# Fitting a minibinder to a LytR/AlgR response regulator

A tyrosine on one of the target's strands lies at the heart of this site, where a leucine, a phenylalanine, a valine and a glutamine from the starting binder gather around it. The target is a LytR/AlgR family response regulator transcription factor from Cyclobacteriaceae, possibly a single domain of it, and the binder has 74 residues.

Target sequence: MPVPIYDILFLKADGLYTKVYTKTKTYVIRDILKDVLGDLPSSSFVRVHKSYLVNIKHINSFNSKELIIEDHTIPIRRGFYRELHQLTEIK

Starting binder: PSALLLILLIFVGIDEKALKKLGKMSEKEAKKLLKEFRKDQKEYIKKKGETSEEIQIISYDDFMKQYKEAKAKQ

All structures here are predictions, and every binding outcome is computed from them rather than measured. Each variant edits the working design, meaning the best binder so far, and edited residues always belong to the binder.

## Around the target's central tyrosine

The first variant changes valine 12 to isoleucine and leucine 19 to arginine. Val12, on the binder's first helix, rests against the target's Tyr6, Ile8, Thr22 and the central Tyr27, while Leu19 has no lasting contact. The pair is predicted to be neutral, so the starting design stays. Ile12 keeps target Ile8 and Thr22 and trades the tyrosines for Ile5, apparently an even exchange.

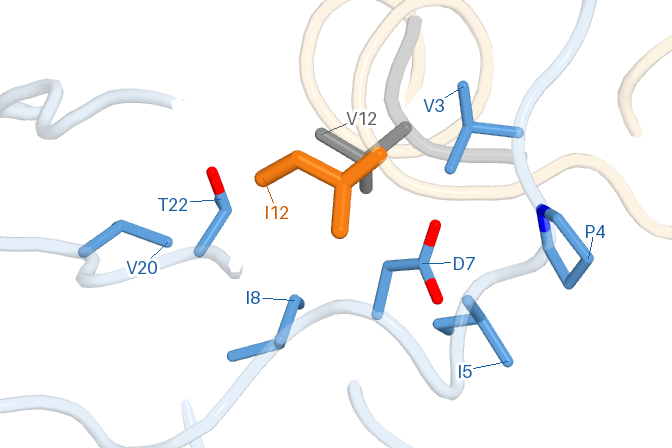
Valine 12 to isoleucine, with the old side chain gray, the new one orange, and target residues including Ile5, Ile8 and Thr22 blue. Only one of the repeated predictions is pictured each time, with dashes for its possible hydrogen bonds; the text follows the consensus of the predictions, so the two can differ.

Next come two loop edits, glutamate 54 to leucine and glutamine 56 to leucine. Glu54 grazes target Thr26. Gln56 lies against target Lys25 and Tyr27, hydrogen bonds to the lysine, and pairs its backbone with Thr26. The modelled interaction gets much weaker, and both edits are dropped. The binder cannot be placed reliably, perhaps because this loop needs polar side chains to sit along the target's strand.

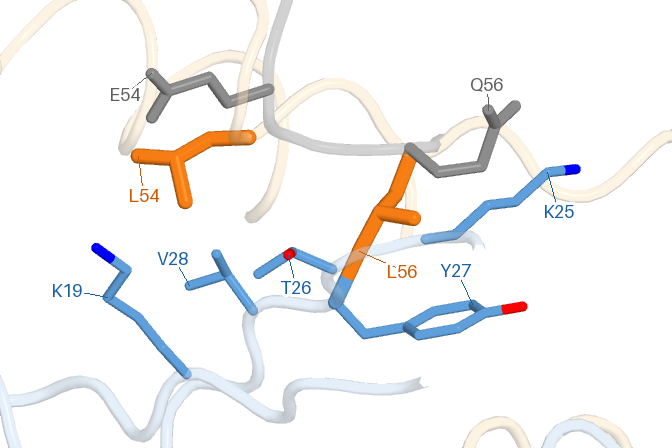
Glutamine 56 to leucine and glutamate 54 to leucine, beside target Lys25, Thr26 and Tyr27.

## The charged rim near target Arg30 and Asp39

Proline 1 to serine is paired with aspartate 40 to glycine. Pro1 brushes target Asp39, and Asp40, on the binder's third helix, leans on target Arg30. The result is a predicted gain, and both edits enter the working design. Ser1 lightly meets target Asp35 and Asp39, while Gly40 skims Tyr17 and Arg30. These faint contacts do not explain the improvement.

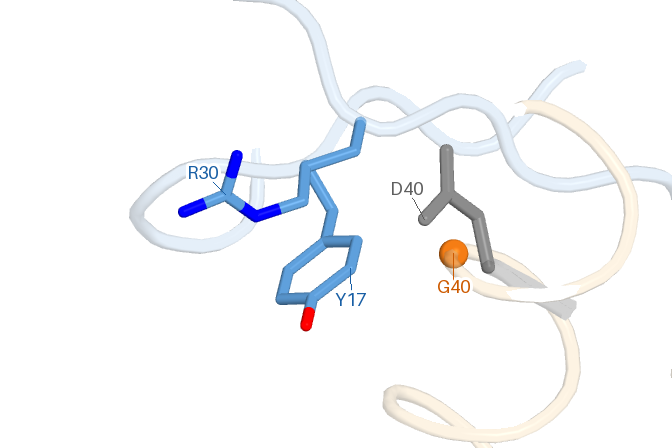
Aspartate 40 to glycine, with target Tyr17 and Arg30.

The following variant takes serine 1 to histidine and leucine 9 to isoleucine. Ser1 sits loosely by the two target aspartates, and Leu9 contacts target Pro41. This is predicted to be deleterious and is set aside. Neither new residue holds a contact. Isoleucine branches closer to the backbone than leucine, which may cost it the reach to the proline.

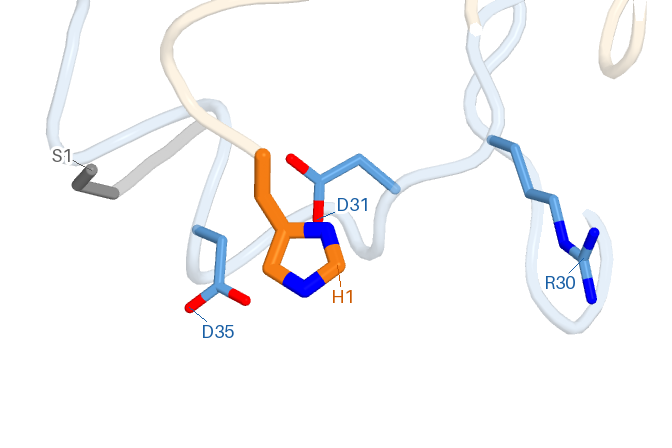
Serine 1 to histidine near target Arg30, Asp31 and Asp35, with the old binder laid onto the new pose.

## The binder's first and third helices

Four edits arrive together: valine 12 to arginine, glutamine 41 to leucine, tyrosine 44 to isoleucine and glutamine 56 to tyrosine. Val12 and Gln56 flank target Tyr27, and Gln41 meets target Val28. Tyr44 hydrogen bonds to target Asp14 and nestles among Tyr17, Lys19 and Val28. A large predicted loss rules the variant out. No dependable binding arrangement emerges, plausibly because a charge enters a hydrophobic patch just as a well-connected ring is removed.

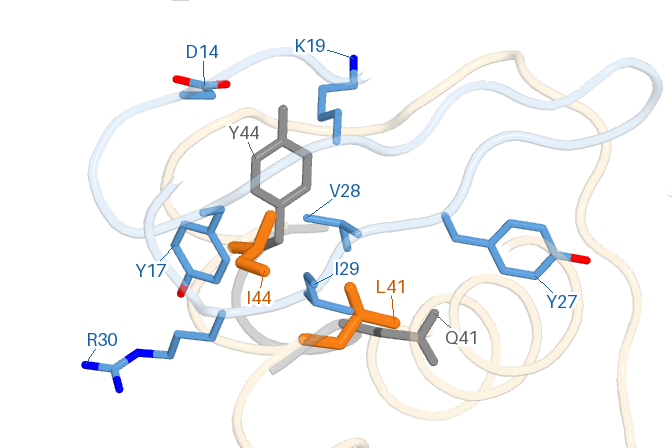
Tyrosine 44 to isoleucine and glutamine 41 to leucine, laid onto the earlier pose near target Asp14, Tyr17 and Val28.

Glutamine 41 to lysine and tyrosine 44 to phenylalanine revisit two residues that share target Val28. The modelled interaction again gets much weaker, and neither edit stays. The binder's position is uncertain. Phenylalanine lacks the hydroxyl that can bond to target Asp14, though the new lysine could also be unwelcome beside a valine.

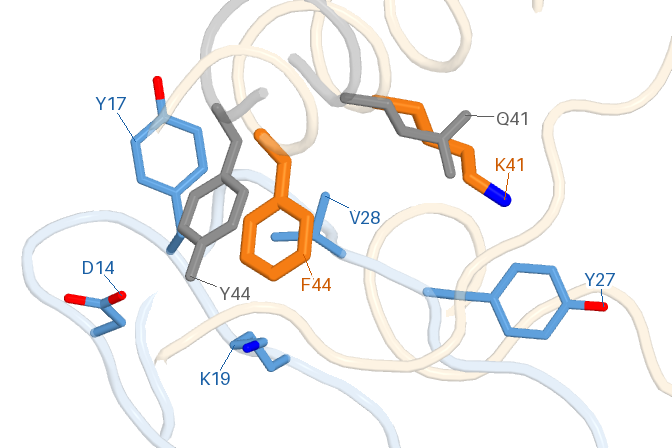
Tyrosine 44 to phenylalanine and glutamine 41 to lysine, laid onto the earlier pose near target Asp14, Lys19 and Val28.

Another variant combines leucine 4 to tyrosine, aspartate 15 to arginine, phenylalanine 37 to valine and glycine 40 to tryptophan. Leu4 contacts target Arg30 and Phe37 covers target Ile29. Asp15 only grazes target Pro41, as Gly40 does target Tyr17 and Arg30. The set brings a predicted loss and is discarded. Trp40 reaches target Ile29 and Arg30, but the other new residues hold no contact. The binder shifts, possibly to accommodate the tryptophan, and its Ser2 loses a backbone hydrogen bond to target Asp39.

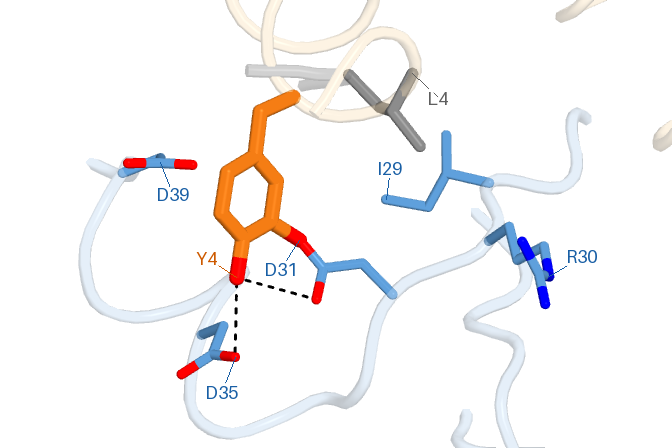
Leucine 4 to tyrosine, with target Ile29, Arg30 and Asp31.

Leucine 5 to serine comes with tyrosine 44 to histidine. Leu5 sits among target Ile29, Val36, Asp39 and Leu40, while Tyr44 holds its bond to target Asp14. The pair is predicted to be strongly deleterious and is not kept. The model finds no convincing placement. Serine probably leaves a hydrophobic patch uncovered, and histidine may be too short to stand in for tyrosine.

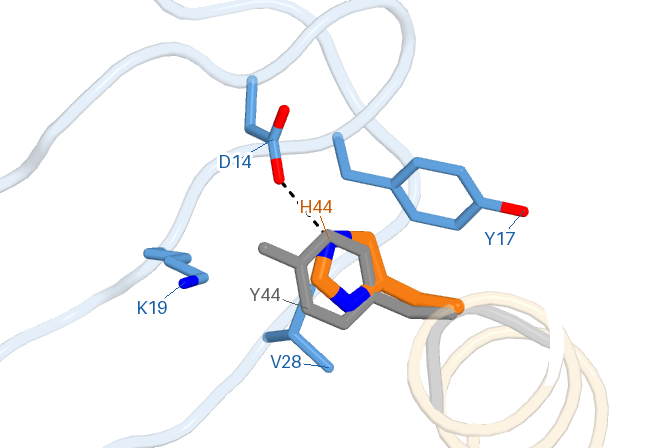
Tyrosine 44 to histidine, among target Asp14, Tyr17, Lys19 and Val28.

The next edits are serine 1 to methionine, leucine 8 to isoleucine, valine 12 to alanine and methionine 64 to leucine. Leu8 touches target Val20 and Tyr27, and Val12 touches target Ile8, Thr22 and Tyr27. Ser1 is peripheral, and Met64 has no stable partner. The modelled interaction gets weaker, so the working design stands. The binder's Ile8 adds target Ile29, but Ala12 retains only Thr22, suggesting that alanine is too small for this patch.

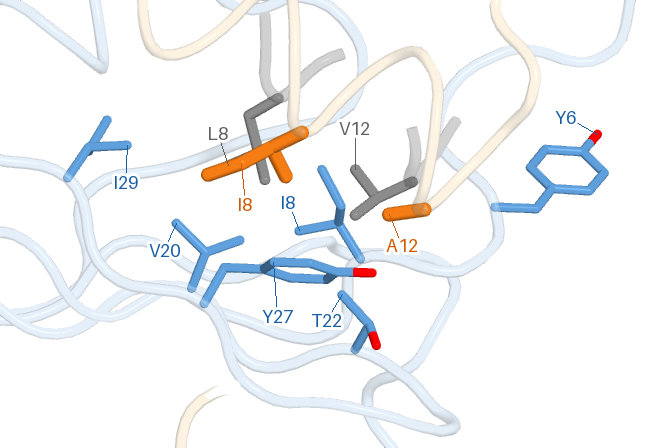
Valine 12 to alanine and leucine 8 to isoleucine, facing target Ile8, Val20, Thr22 and Tyr27.

Leucine 4 to phenylalanine, leucine 5 to methionine, valine 12 to isoleucine and lysine 47 to glutamate are tried together. Leu4 meets target Arg30, Leu5 the patch around target Val36, and Val12 the patch around target Ile8. Lys47 makes no regular contact. The modelled interaction gets stronger, and all four edits carry forward.

Phe4 spans target Ile29 and Arg30, Met5 keeps Ile29, Val36 and Asp39, Ile12 holds Ile8 and Tyr27, and Glu47 brushes Tyr17. The binder's Ser2, Leu6 and Phe11 also gain contacts, so the first helix may be better seated overall. No single edit can claim the gain, and Ile12 has already appeared in a neutral pair.

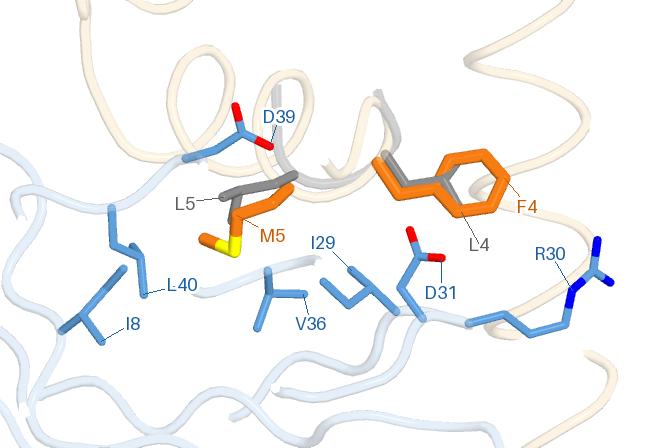
Leucine 5 to methionine and leucine 4 to phenylalanine, with target Ile29, Arg30, Val36 and Asp39.

Phenylalanine 4 to isoleucine and isoleucine 12 to leucine alter the residues covering target Ile29 and Arg30, and target Ile8 and Tyr27, respectively. The predicted loss is large, and the pair is rejected. Leu12 keeps the same partners, but Ile4 gives up target Arg30, and the binder's Ser2 and Leu6 lose contacts. Despite new contacts elsewhere, the start of the helix seems to loosen.

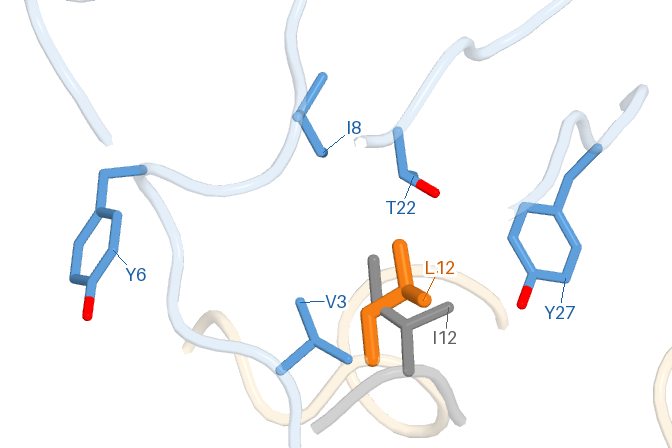
Isoleucine 12 to leucine, beside target Ile8, Thr22 and Tyr27.

A further variant makes serine 2 to glutamine, phenylalanine 4 to tyrosine, leucine 6 to asparagine and lysine 21 to arginine its edits. Ser2 fits against target Asp31, Asp35 and Val36, hydrogen bonding to Asp31 and, through backbone, to Asp39. Phe4 spans target Ile29 and Arg30, while Leu6 touches target Asp39 and Lys21 forms a salt bridge with it. The combination is predicted to be deleterious and is left behind. Arg21 preserves the bridge, but Gln2 loses both hydrogen bonds, Tyr4 loses target Ile29, and Asn6 makes only faint contact. Glutamine may be too long for serine's niche.

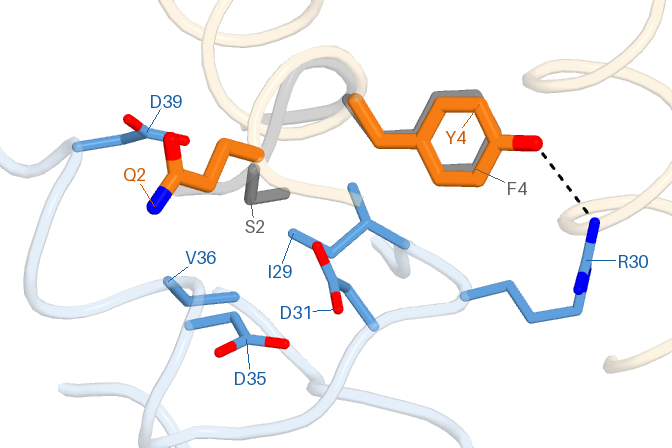
Serine 2 to glutamine and phenylalanine 4 to tyrosine, near target Arg30, Asp31 and Asp39.

Phenylalanine 11 to leucine joins lysine 21 to valine, tyrosine 44 to valine and glutamate 53 to arginine. Phe11 rests on target Tyr27 and Tyr44 bonds to target Asp14. Lys21 and Glu53 form salt bridges with target Asp39 and Lys19, respectively. The modelled interaction gets far weaker, and nothing is retained. With no trustworthy arrangement to inspect, the likely causes are the removal of two aromatic rings and two charge pairs.

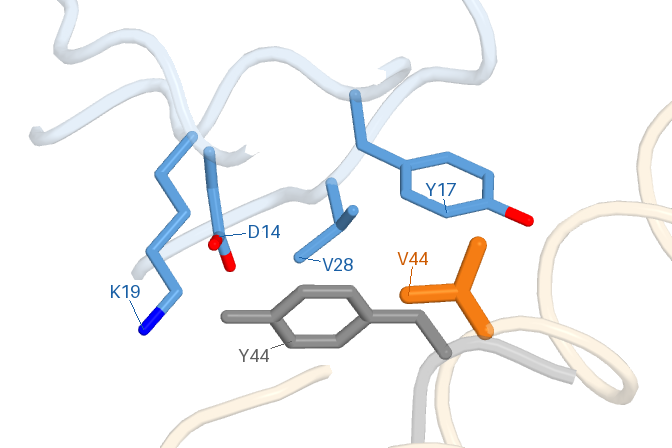
Tyrosine 44 to valine, with target Asp14, Tyr17, Lys19 and Val28.

## The target's N-terminal segment and the first helix

Glycine 13 to alanine is combined with isoleucine 58 to valine. Gly13, at the end of the first helix, just reaches target Ile5, and Ile58 lies against target Tyr27. The pair is predicted to be beneficial and joins the working design. Ala13 contacts target Pro4 and Ile5 and forms a backbone-to-backbone hydrogen bond with Val3, while Val58 keeps its partner. The added methyl may steady the helix end and offer a small hydrophobic surface, although neither edit is tested alone.

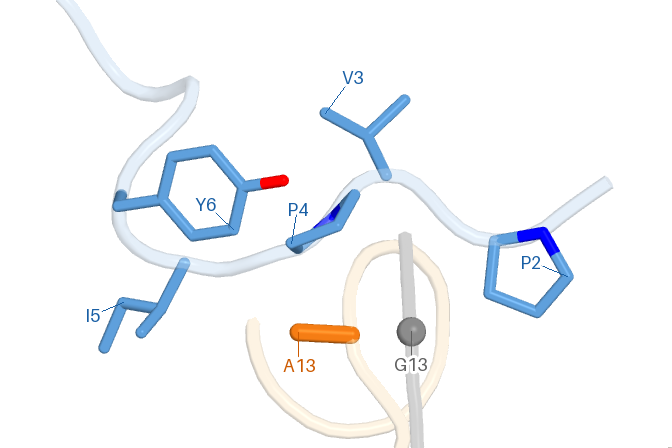
Glycine 13 to alanine, against target Val3, Pro4 and Ile5.

Next are isoleucine 14 to lysine and lysine 39 to arginine. Ile14 sits against target Pro2, and Lys39 has no persistent contact. A predicted loss follows, so both are dropped. Lys14 merely grazes target Val3, Arg39 finds no partner, and the binder's Leu9 and Ala13 let go of target Ile5. A hydrophobic residue at position 14 may help hold this nonpolar segment in place.

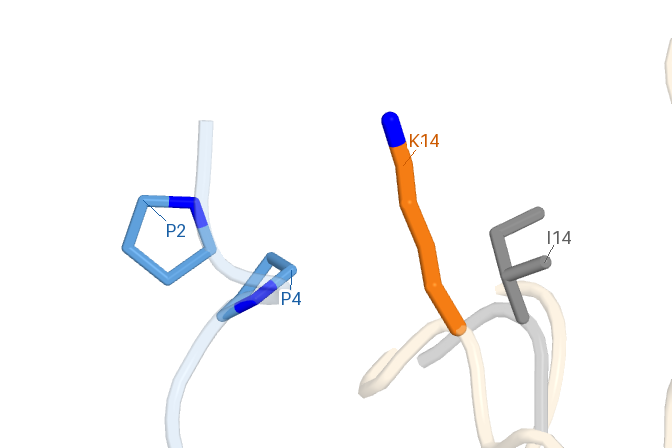
Isoleucine 14 to lysine, near target Pro2 and Pro4.

Methionine 5 to tyrosine accompanies isoleucine 12 to valine, glutamine 56 to aspartate and valine 58 to leucine. Met5 lies among target Ile29, Val36 and Asp39, and the other three all touch target Tyr27. The set is predicted to be strongly deleterious and is discarded. The binder moves, Tyr5 and Leu58 disengage, and Val12 makes only glancing contact. Asp56 gains a salt bridge with target Lys25, which apparently cannot offset the lost hydrophobic fit.

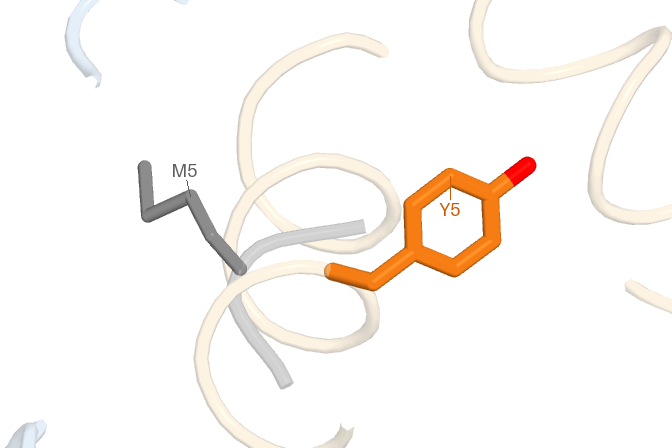
Methionine 5 to tyrosine, with the old binder laid onto the new pose and no target residue close enough to draw.

Serine 2 to alanine, alanine 13 to leucine, phenylalanine 37 to isoleucine and valine 58 to alanine form another set. Ser2 bonds to target Asp31 and Asp39, and Ala13 to target Val3, while Phe37 and Val58 cover target Ile29 and Tyr27. The modelled interaction gets much weaker, leaving the working design unchanged. In a shifted pose, Leu13 touches target Val3, Pro4 and Ile5 without the backbone bond, and the other three lose contact. Trimming several supports at once probably unseats the binder.

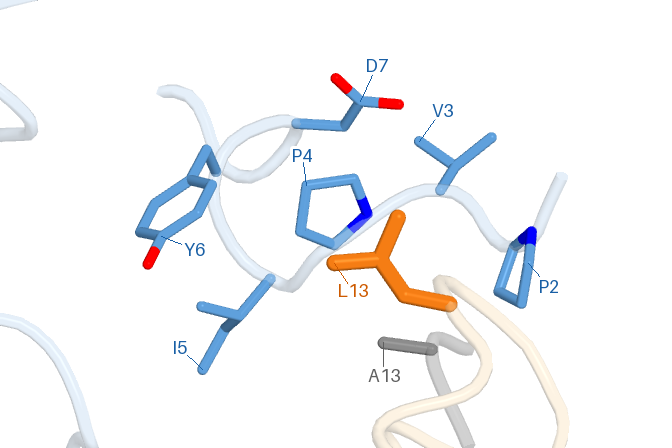
Alanine 13 to leucine, with target Val3, Pro4 and Ile5.

Leucine 6 to threonine is paired with aspartate 62 to glutamate. Leu6 now only brushes target Asp39, and Asp62 has no regular partner. The outcome is a large predicted loss, and neither edit stays. The new residues make much the same contacts, though the binder's Ser2, Leu9 and Ala13 each lose some packing. Threonine's poorer fit in helices might contribute, but the direct contacts do not explain so large an effect.

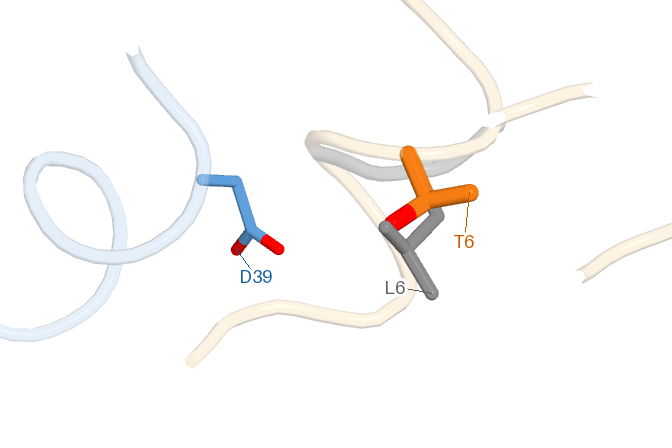
Leucine 6 to threonine, beside target Asp39.

Alanine 13 to valine comes with glutamate 54 to glutamine. Ala13 sits against target Val3, Pro4 and Ile5, and Glu54 skims target Thr26. The pair is predicted to be strongly deleterious and is not adopted. Gln54 keeps its light contact, but Val13 loses the backbone bond and meets target Pro41 instead, while the binder's Ser1 and Ser2 lose contacts. A branched side chain here may disturb the seating of the whole helix.

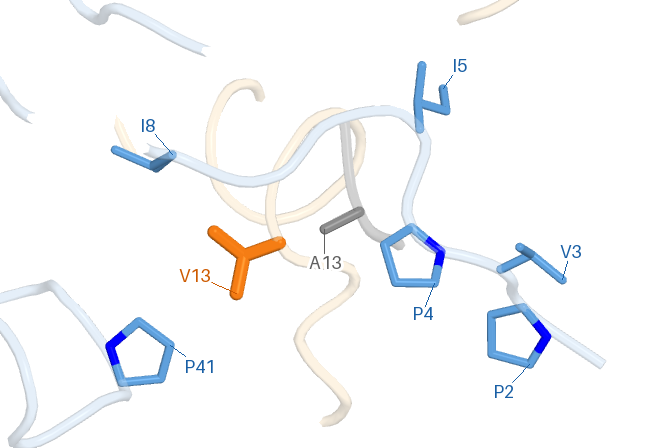
Alanine 13 to valine, with target Val3, Pro4, Ile5 and Pro41.

## The whole interface

The best design carries proline 1 to serine, leucine 4 to phenylalanine, leucine 5 to methionine, valine 12 to isoleucine, glycine 13 to alanine, aspartate 40 to glycine, lysine 47 to glutamate and isoleucine 58 to valine. Its interface is confidently modelled, and its predicted gain over the start is large.

Final binder: SSAFMLILLIFIAIDEKALKKLGKMSEKEAKKLLKEFRKGQKEYIKEKGETSEEIQIVSYDDFMKQYKEAKAKQ

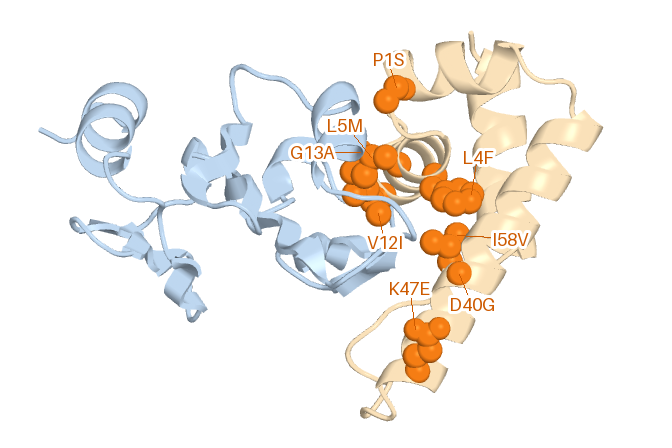
The final complex, with the target pale blue, the binder pale orange, and side chains that differ from the start as orange spheres.

The predictions favor a closely fitted hydrophobic face on the binder's first helix. Phe4 lies on target Arg30, Met5 between target Ile29 and Val36, and Leu8, Phe11 and Ile12 around target Tyr27. The binder's Phe37 and Val58 extend that surface. Small residues suit both ends of the helix: Ser1 and Ser2 hydrogen bond to the target's aspartates, while Ala13, followed by hydrophobic Ile14, meets the target's N-terminal segment.

They also favor keeping the binder's polar anchors: Tyr44 and Lys48 at target Asp14, Lys21 at target Asp39, and the Gln56 backbone along target Thr26. Every variant replacing Tyr44 shows a large predicted loss, although each carries other edits too.

With the same caution about combined edits, the predictions argue against serine or tyrosine at binder position 5, tyrosine or isoleucine at 4, threonine at 6, alanine or arginine at 12, and leucine or valine at 13. On this target, even a swap between similar hydrophobic side chains can accompany a large predicted loss, so shape deserves as much attention as chemistry.